Editing a minibinder against Hfq

The target is the bacterial RNA-binding protein Hfq.

Target sequence: MPFKLQETFLNTARKQRIRVSIYLVNGIRLQGRIRSFDTYTILLDDGRNQTLVFKHAITTIIPSERIEFKFLGGGEEQQGAEAGTQTAEGEIDPNAL

Starting binder: SNEDEITIEELKSLSPELREKALKLLKKYSPNYEQDKKILEEAFKEGDISKIAGIIATAEMAKEQQ

Predicted complex (target, then binder):
Amino acid sequence: MPFKLQETFLNTARKQRIRVSIYLVNGIRLQGRIRSFDTYTILLDDGRNQTLVFKHAITTIIPSERIEFKFLGGGEEQQGAEAGTQTAEGEIDPNAL
Amino acid sequence: SNEDEITIEELKSLSPELREKALKLLKKYSPNYEQDKKILEEAFKEGDISKIAGIIATAEMAKEQQ
């Protein structure tokens, strides 16, 4: 239950395919879409490469587009989004990384 | 139940208390507070809830990693 806004933000950005900029503590800036995430990591995809980013290395995440907040607060699992198929874009299993 | 906790409802409604809670969270946990404060305040002026959410979510990540 703590950190619920973080989970909602990451899930919403992932589901809506929002491009984000991730600024790292070492001064590097990454850009792409969130493919998946778990407690410690975010998988970022820029169309060419997938980068696994550790949350402890992040200073700021800035969305490059506006997120549609009409879905915020209701999407804990989002299985009702027509898909029914979880294997490609489902919840991150920590063991599956 | 925690006065420092920012809820989804506060973000969606852009509640009057949100600004103070967000700044308090950034001051405690943001590794780059002055820059994040500037961006946050500009996002409030623009009503850019997406940027506000991103900045708050990142501060929560920093809190979790402590």
């Amino acid at each position: 239950m703590p950190f619920k806004l973080q989970e909602t933000f990451l899930n919403t950005a992932r589901k809506q395919r929002i491009r984000v900029s991730i600024y790292l503590v070492n001064g590097i800036r990454l850009q792409g879409r969130i493919r998946s995430f778990d407690t410690y990591t975010i998988l970022l995809d820029d169309g060419r490469n997938q980068t696994l980013v550790f949350k402890h290395a992040i200073t700021t995440i800035i969305p490059s587009e506006r997120i549609e907040f009409k879905f915020l607060g209701g999407g804990e699992e989002q299985q009702g989004a027509e898909a029914g198929t979880q294997t490609a874009e489902g919840e991150i299993d920590p063991n599956a990384l | 139940s925690n006065e420092d906790e920012i809820t989804i409802e506060e973000l969606k409604s852009l509640s009057p208390e949100l600004r103070e809670k967000a700044l308090k969270l950034l001051k405690k946990y943001s590794p780059n507070y002055e820059q994040d404060k500037k961006i946050l305040e500009e996002a409030f002026k623009e009503g850019d809830i997406s940027k506000i959410a991103g900045i708050i979510a990142t501060a929560e990540m920093a809190k979790e990693q402590q």

All structures and binding effects described here come from computation, not measurement.

The first variant combines K51S and Q65S in binder helix 4, where K51 rests on target I62 and Q65 on target K55 and H56. Predicted affinity falls sharply. Both serines only graze the target, probably because they lack the reach of the longer side chains.

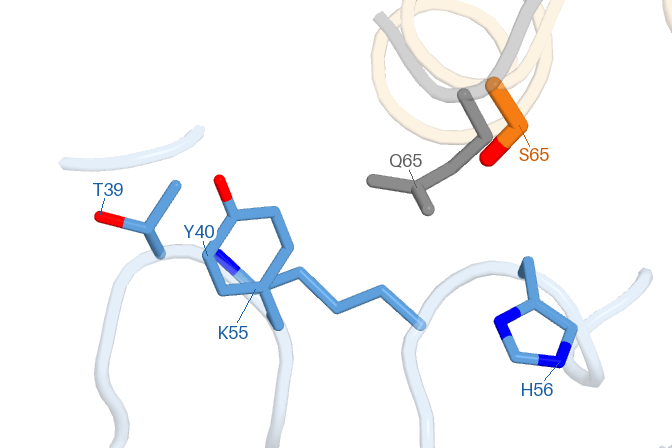
Q65S near target K55 and H56, with the old side chain gray, the new one orange and target residues blue. Throughout, dashed lines are the polar contacts of just the one model drawn; a bond that most other predictions lack is treated as absent in the text.

Next come I56M, T58W and M61N. Binder I56 touches target L5, T58 meets target T60 and hydrogen-bonds to the target I61 backbone, and M61 contacts target Q6, L10, K55 and I61. The variant ranks lower. The tryptophan spreads from target F9 to I61 and the asparagine finds backbone hydrogen bonds, but M56 loses contact. The binder shifts, perhaps to accommodate the ring, and gives up contacts elsewhere with target T59, T60 and I62.

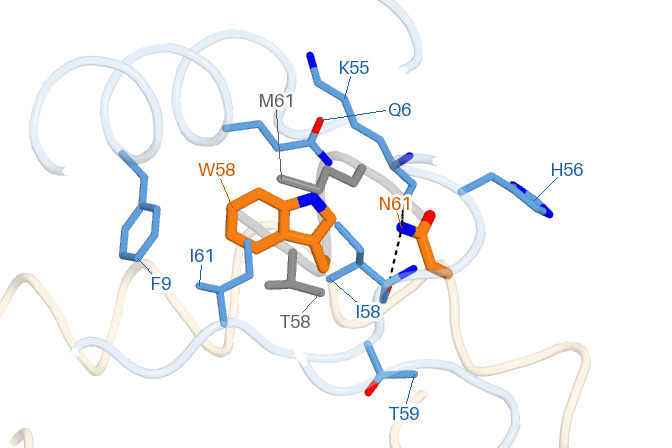
T58W and M61N among target F9, K55, I58 and I61.

I49L, E60M and E64I alter a contact with target F69 and two glutamates that hydrogen-bond to target Q6. The modelled interface deteriorates badly. M60 still lies against Q6, but L49 and I64 hardly reach their partners. Losing both hydrogen bonds is a plausible cause.

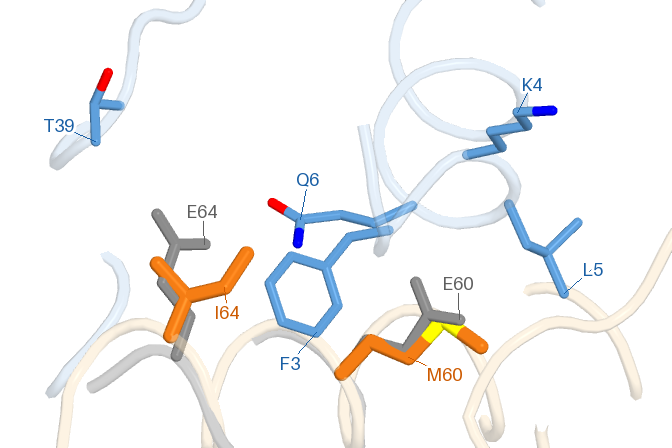
E60M and E64I beside target K4, L5 and Q6.

G54V and E60I replace a glycine lying close to target F9, I61 and P63, and the glutamate bonded to the target Q6 backbone. This variant is predicted to bind far worse, with no reliable placement on Hfq. Valine may crowd a spot where the helix approaches closely, though neither edit is tested alone.

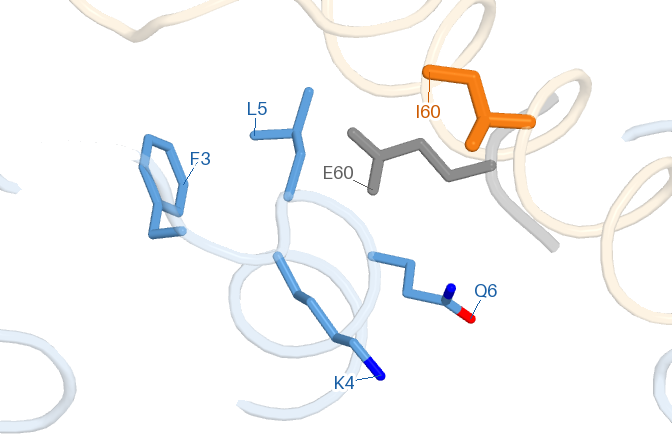
E60I near target L5 and Q6.

With K27E, P31K and M61F, the edits cover a lysine without a steady partner, a loop proline on target T59, and the methionine between target Q6 and K55. Predicted affinity drops steeply. E27 stays unengaged, while K31 and F61 both touch more of the target, although binder Q65 leaves target K55. The contacts offer no clear explanation.

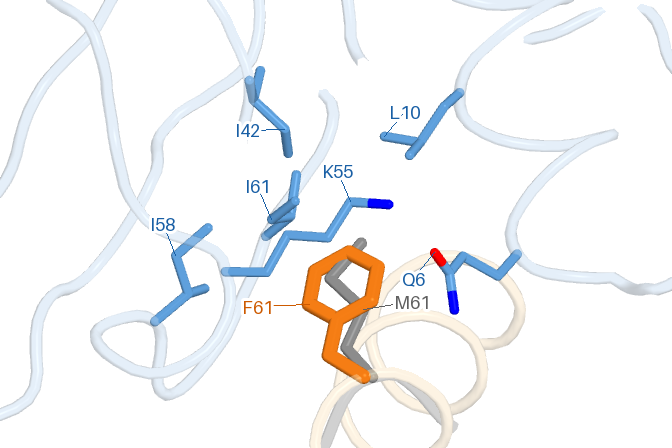
M61F among target Q6, L10, I42 and K55.

E5V, I8F and S50V change an unengaged loop residue, a helix 1 contact with target T8 and L72, and a serine hydrogen-bonded to the target I67 backbone. The combination is predicted to be strongly deleterious, and its binding geometry is uncertain. Valine lacks the serine's hydroxyl, which may contribute.

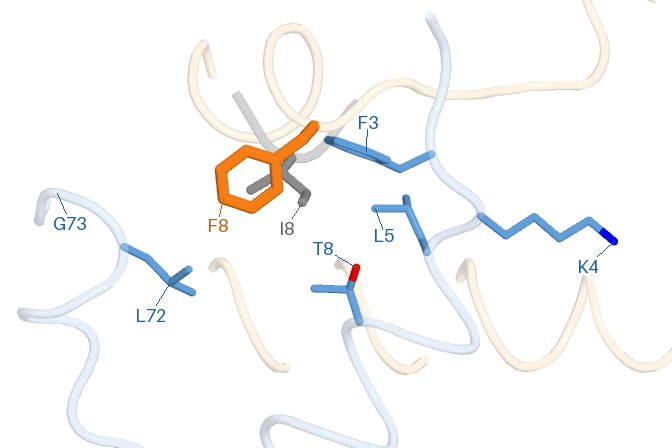
I8F next to target T8 and L72.

In helix 1, I8L and K12M replace the isoleucine on target T8 and L72 and a lysine that just brushes target F69. Predicted affinity rises, and this becomes the parent sequence. L8 keeps target T8, and both new residues settle against F69. That aromatic ring probably suits methionine better than charged lysine.

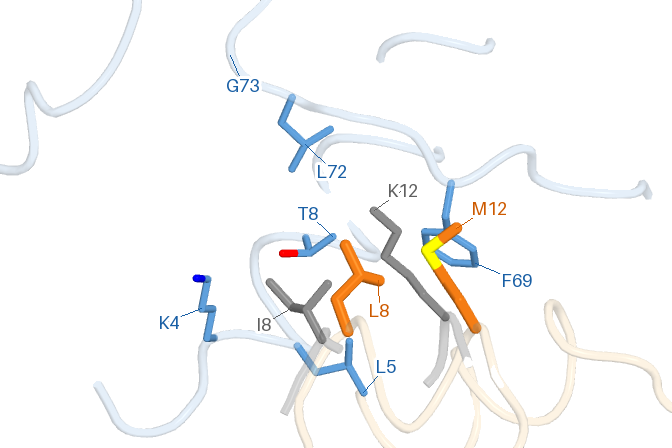
I8L and K12M beside target T8, F69 and L72.

I55V, M61I and E64D shorten the residues contacting target I62, the target patch around L10 and K55, and target Q6, respectively. The set is predicted to be about neutral, so the parent sequence stays. D64 keeps the hydrogen bond and adds a salt bridge to target K4, while binder V55 and I61 cover less surface. Gain and loss may cancel.

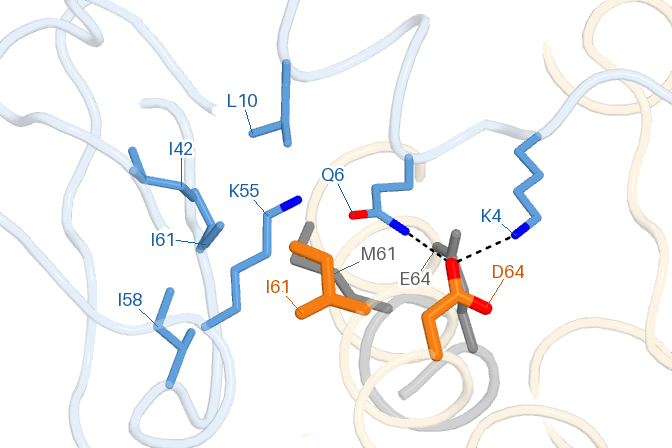
M61I and E64D near target K4, Q6 and K55.

M61I returns alongside D36L and T58A. Binder D36, in helix 3, hydrogen-bonds to target T60, T58 engages target T60 and I61, and M61 covers the same patch as before. The modelled interface improves, and all three edits enter the parent sequence. L36 lies across target T59 and T60, A58 keeps T60, and binder I61 meets target Q6 and K55. Binder N32 also reaches target T59. Nonpolar packing on these threonines may outweigh the lost hydrogen bonds, since burying polar groups costs them their water.

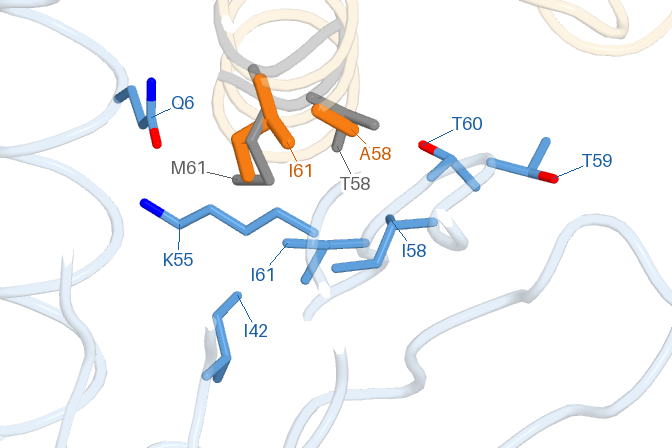
M61I and T58A against target Q6, K55 and T60.

I6K and A53L change a loop residue skimming target L5 and a helix 4 alanine facing target F9 and F69. The variant ranks far lower. L53 adds target L5, but K6 has no steady partner and binder L11 loses L5. Placing a charge beside this hydrophobic patch may be costly, or the leucine may fit poorly.

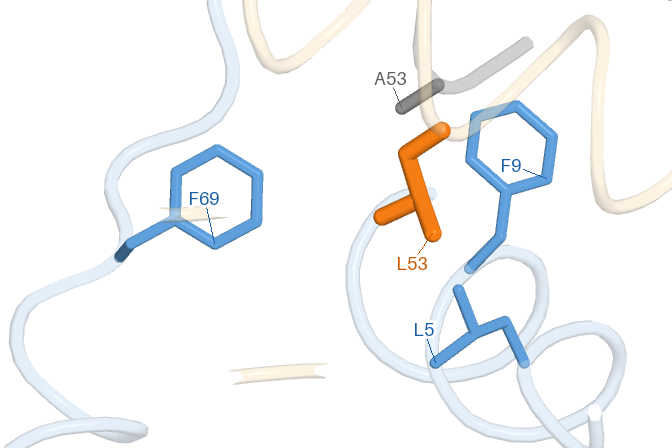
A53L among target L5, F9 and F69.

L11M, N32G and I56K affect two residues resting on target L5 and the loop contact with target T59. Predicted affinity falls a long way, and no dependable complex emerges. A lysine against L5 and a floppier loop are both possible causes.

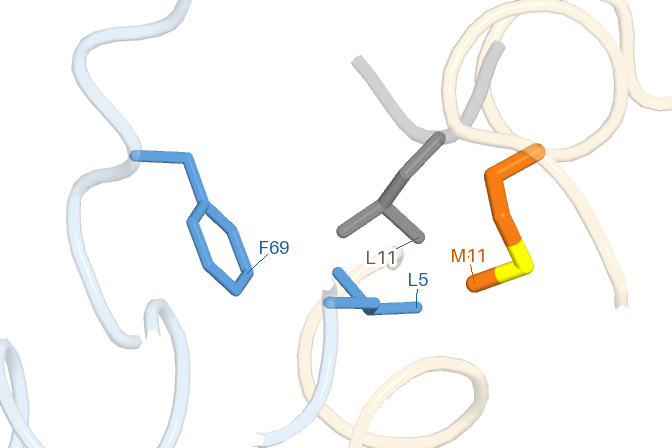
L11M near target L5 and F69.

A53L, A57V and A58L enlarge three helix 4 alanines that together face target F9, F69 and T60. The result is predicted to bind much worse and cannot be placed with confidence. The combined bulk probably holds the helix off the surface.

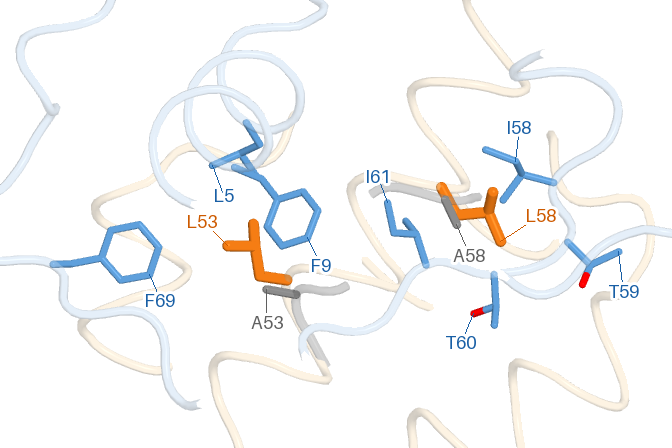
A58L and A53L beside target F9, T60 and F69.

L8D, L36H and E64N follow. Binder L8 touches target L5, T8 and F69, L36 covers target T59 and T60, and E64 meets target F3 and Q6. The modelled interface deteriorates severely. H36 keeps both threonines, but D8 trades its partners for target F71, and N64 loses the Q6 hydrogen bond. Aspartate likely suits the mostly nonpolar patch poorly.

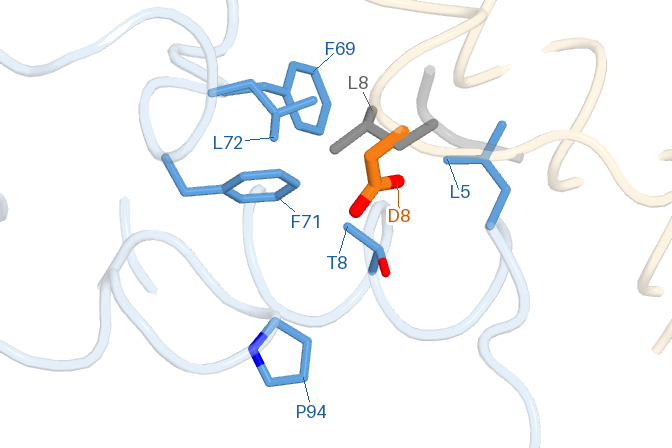
L8D near target L5, T8, F69 and F71.

A58V and Q65S alter the alanine on target T60 and the glutamine that lies along target K55 and H56 and now bonds to the target T39 backbone. The pair ranks much lower. V58 adds target I61, but binder I55 leaves target I62, and S65 scarcely reaches H56. Both variants containing Q65S fare badly, which casts suspicion on the serine without clearing the valine.

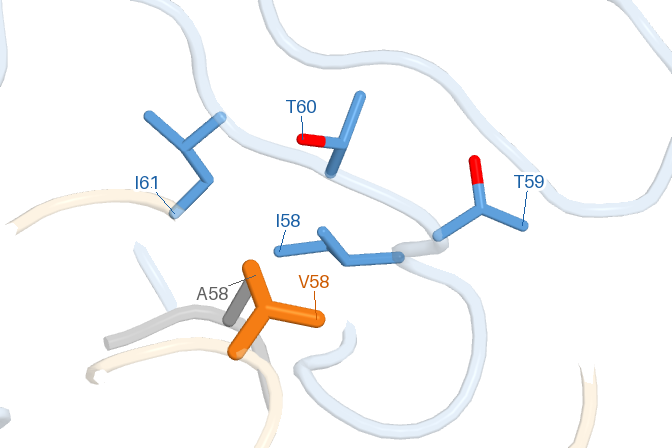
A58V next to target T60 and I61.

L8F, L11M and G54A change two leucines on target L5 and the glycine near target F9 and P63. Predicted affinity falls greatly. F8 and M11 keep their partners and A54 presses on F9 and P63, yet binder N32, K51 and A53 each lose a contact. As with valine at 54, even a methyl group may wedge the helix outward.

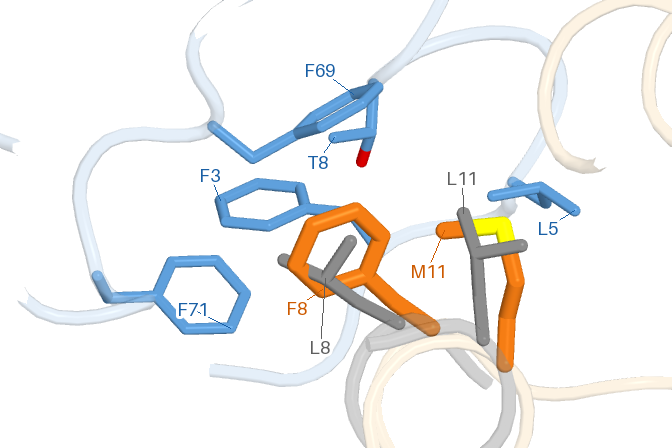
L8F and L11M beside target L5, T8 and F69.

E5F and Q65E replace a loop residue just reaching target P2 and the glutamine bonded to target T39. They are predicted to be deleterious. F5 meets target K4, and E65 stays along target K55 and H56, but the T39 bond disappears. Glutamate cannot donate a hydrogen bond as glutamine can, which may explain the drop.

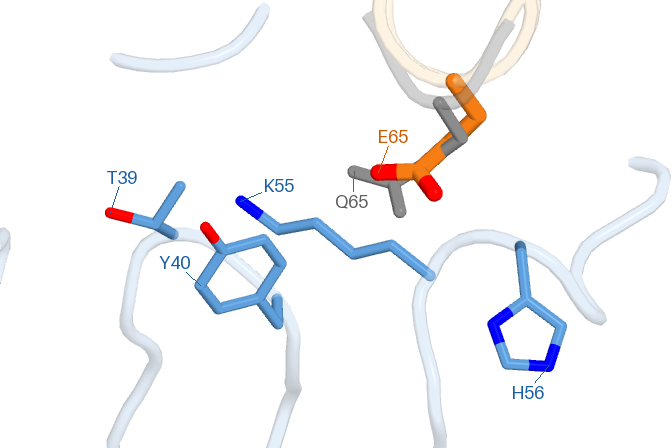
Q65E among target T39, K55 and H56.

L11I, A53F and E64D edit the leucine on target L5, the alanine on target F9 and F69, and the glutamate at target F3 and Q6. This variant is predicted to bind better and becomes the parent sequence. I11 keeps L5, F53 spans target L5, T8, F9 and F69, and D64 again pairs with target K4 and Q6, though binder L8 loses F69. A flat ring may nest against the phenylalanines better than branched leucine, but the edits share the credit.

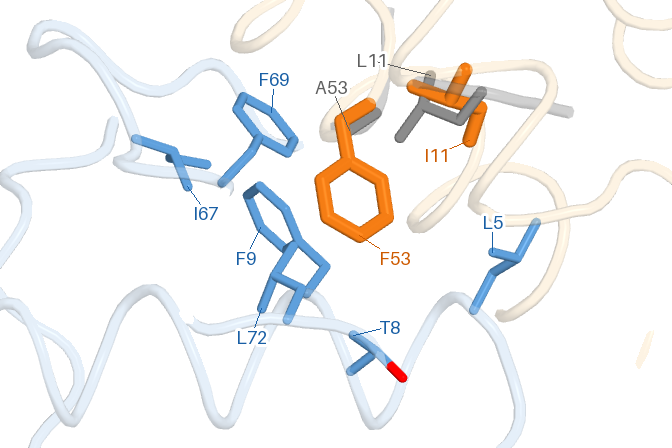
A53F and L11I among target L5, T8, F9 and F69.

I6V, A57Y and A58L change the isoleucine on target L5, the alanine on target Q6 and F9, and the alanine on target T60. The variant ranks far lower, without a trustworthy bound arrangement. Enlarging 57 and 58 together again seems to obstruct the helix.

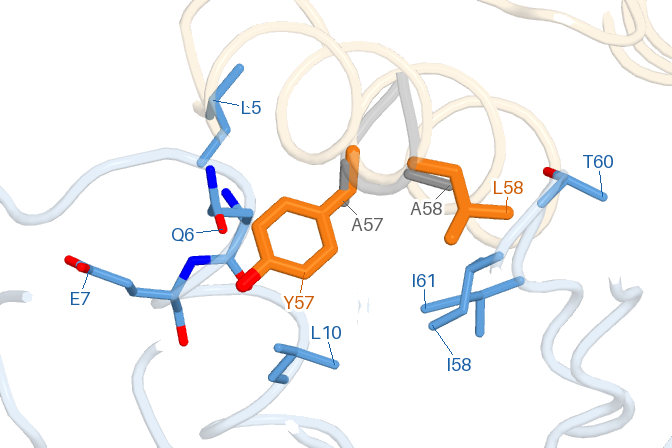
A57Y and A58L laid onto the parent sequence's pose, near target Q6, L10 and T60.

The best design carries I8L, L11I, K12M, D36L, A53F, T58A, M61I and E64D. It ranks far higher than the start and has a confidently predicted interface.

Final binder: SNEDEITLEEIMSLSPELREKALKLLKKYSPNYEQLKKILEEAFKEGDISKIFGIIAAAEIAKDQQ

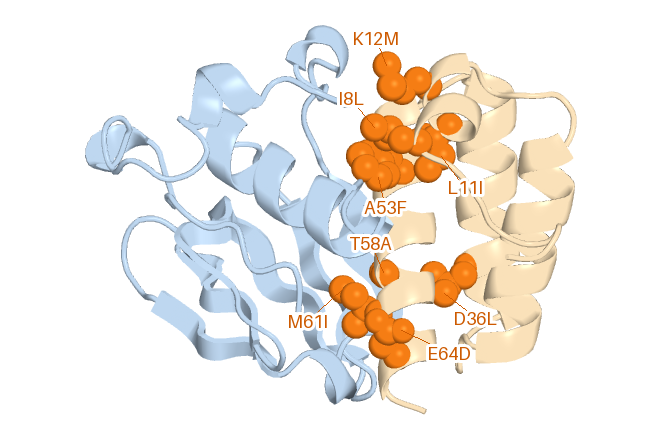
The final complex, with Hfq pale blue, the binder pale orange and the changed side chains as orange spheres.

The predictions favor hydrophobic cover for the target patch around L5, F9, F69 and L72, supplied by an aromatic ring at binder 53 and by I6, L8, I11, M12 and I49. Along the target T59 to P63 strand, they favor leucine at binder 36, K51 and I55 against target I62, and a closely seated helix 4 with glycine at 54, alanines at 57 and 58, and isoleucine at 61. Polar residues secure the edges: binder S50 and E60 bond to target backbone, D64 pairs with target K4 and Q6, and Q65 lies along target K55 and H56.

The predictions disfavor enlarging binder 54, 57 or 58, adding charge at 6, 8 or 56, and removing those polar anchors. Extra contacts alone do not ensure a higher rank, and because every edit comes with others, each preference remains an inference.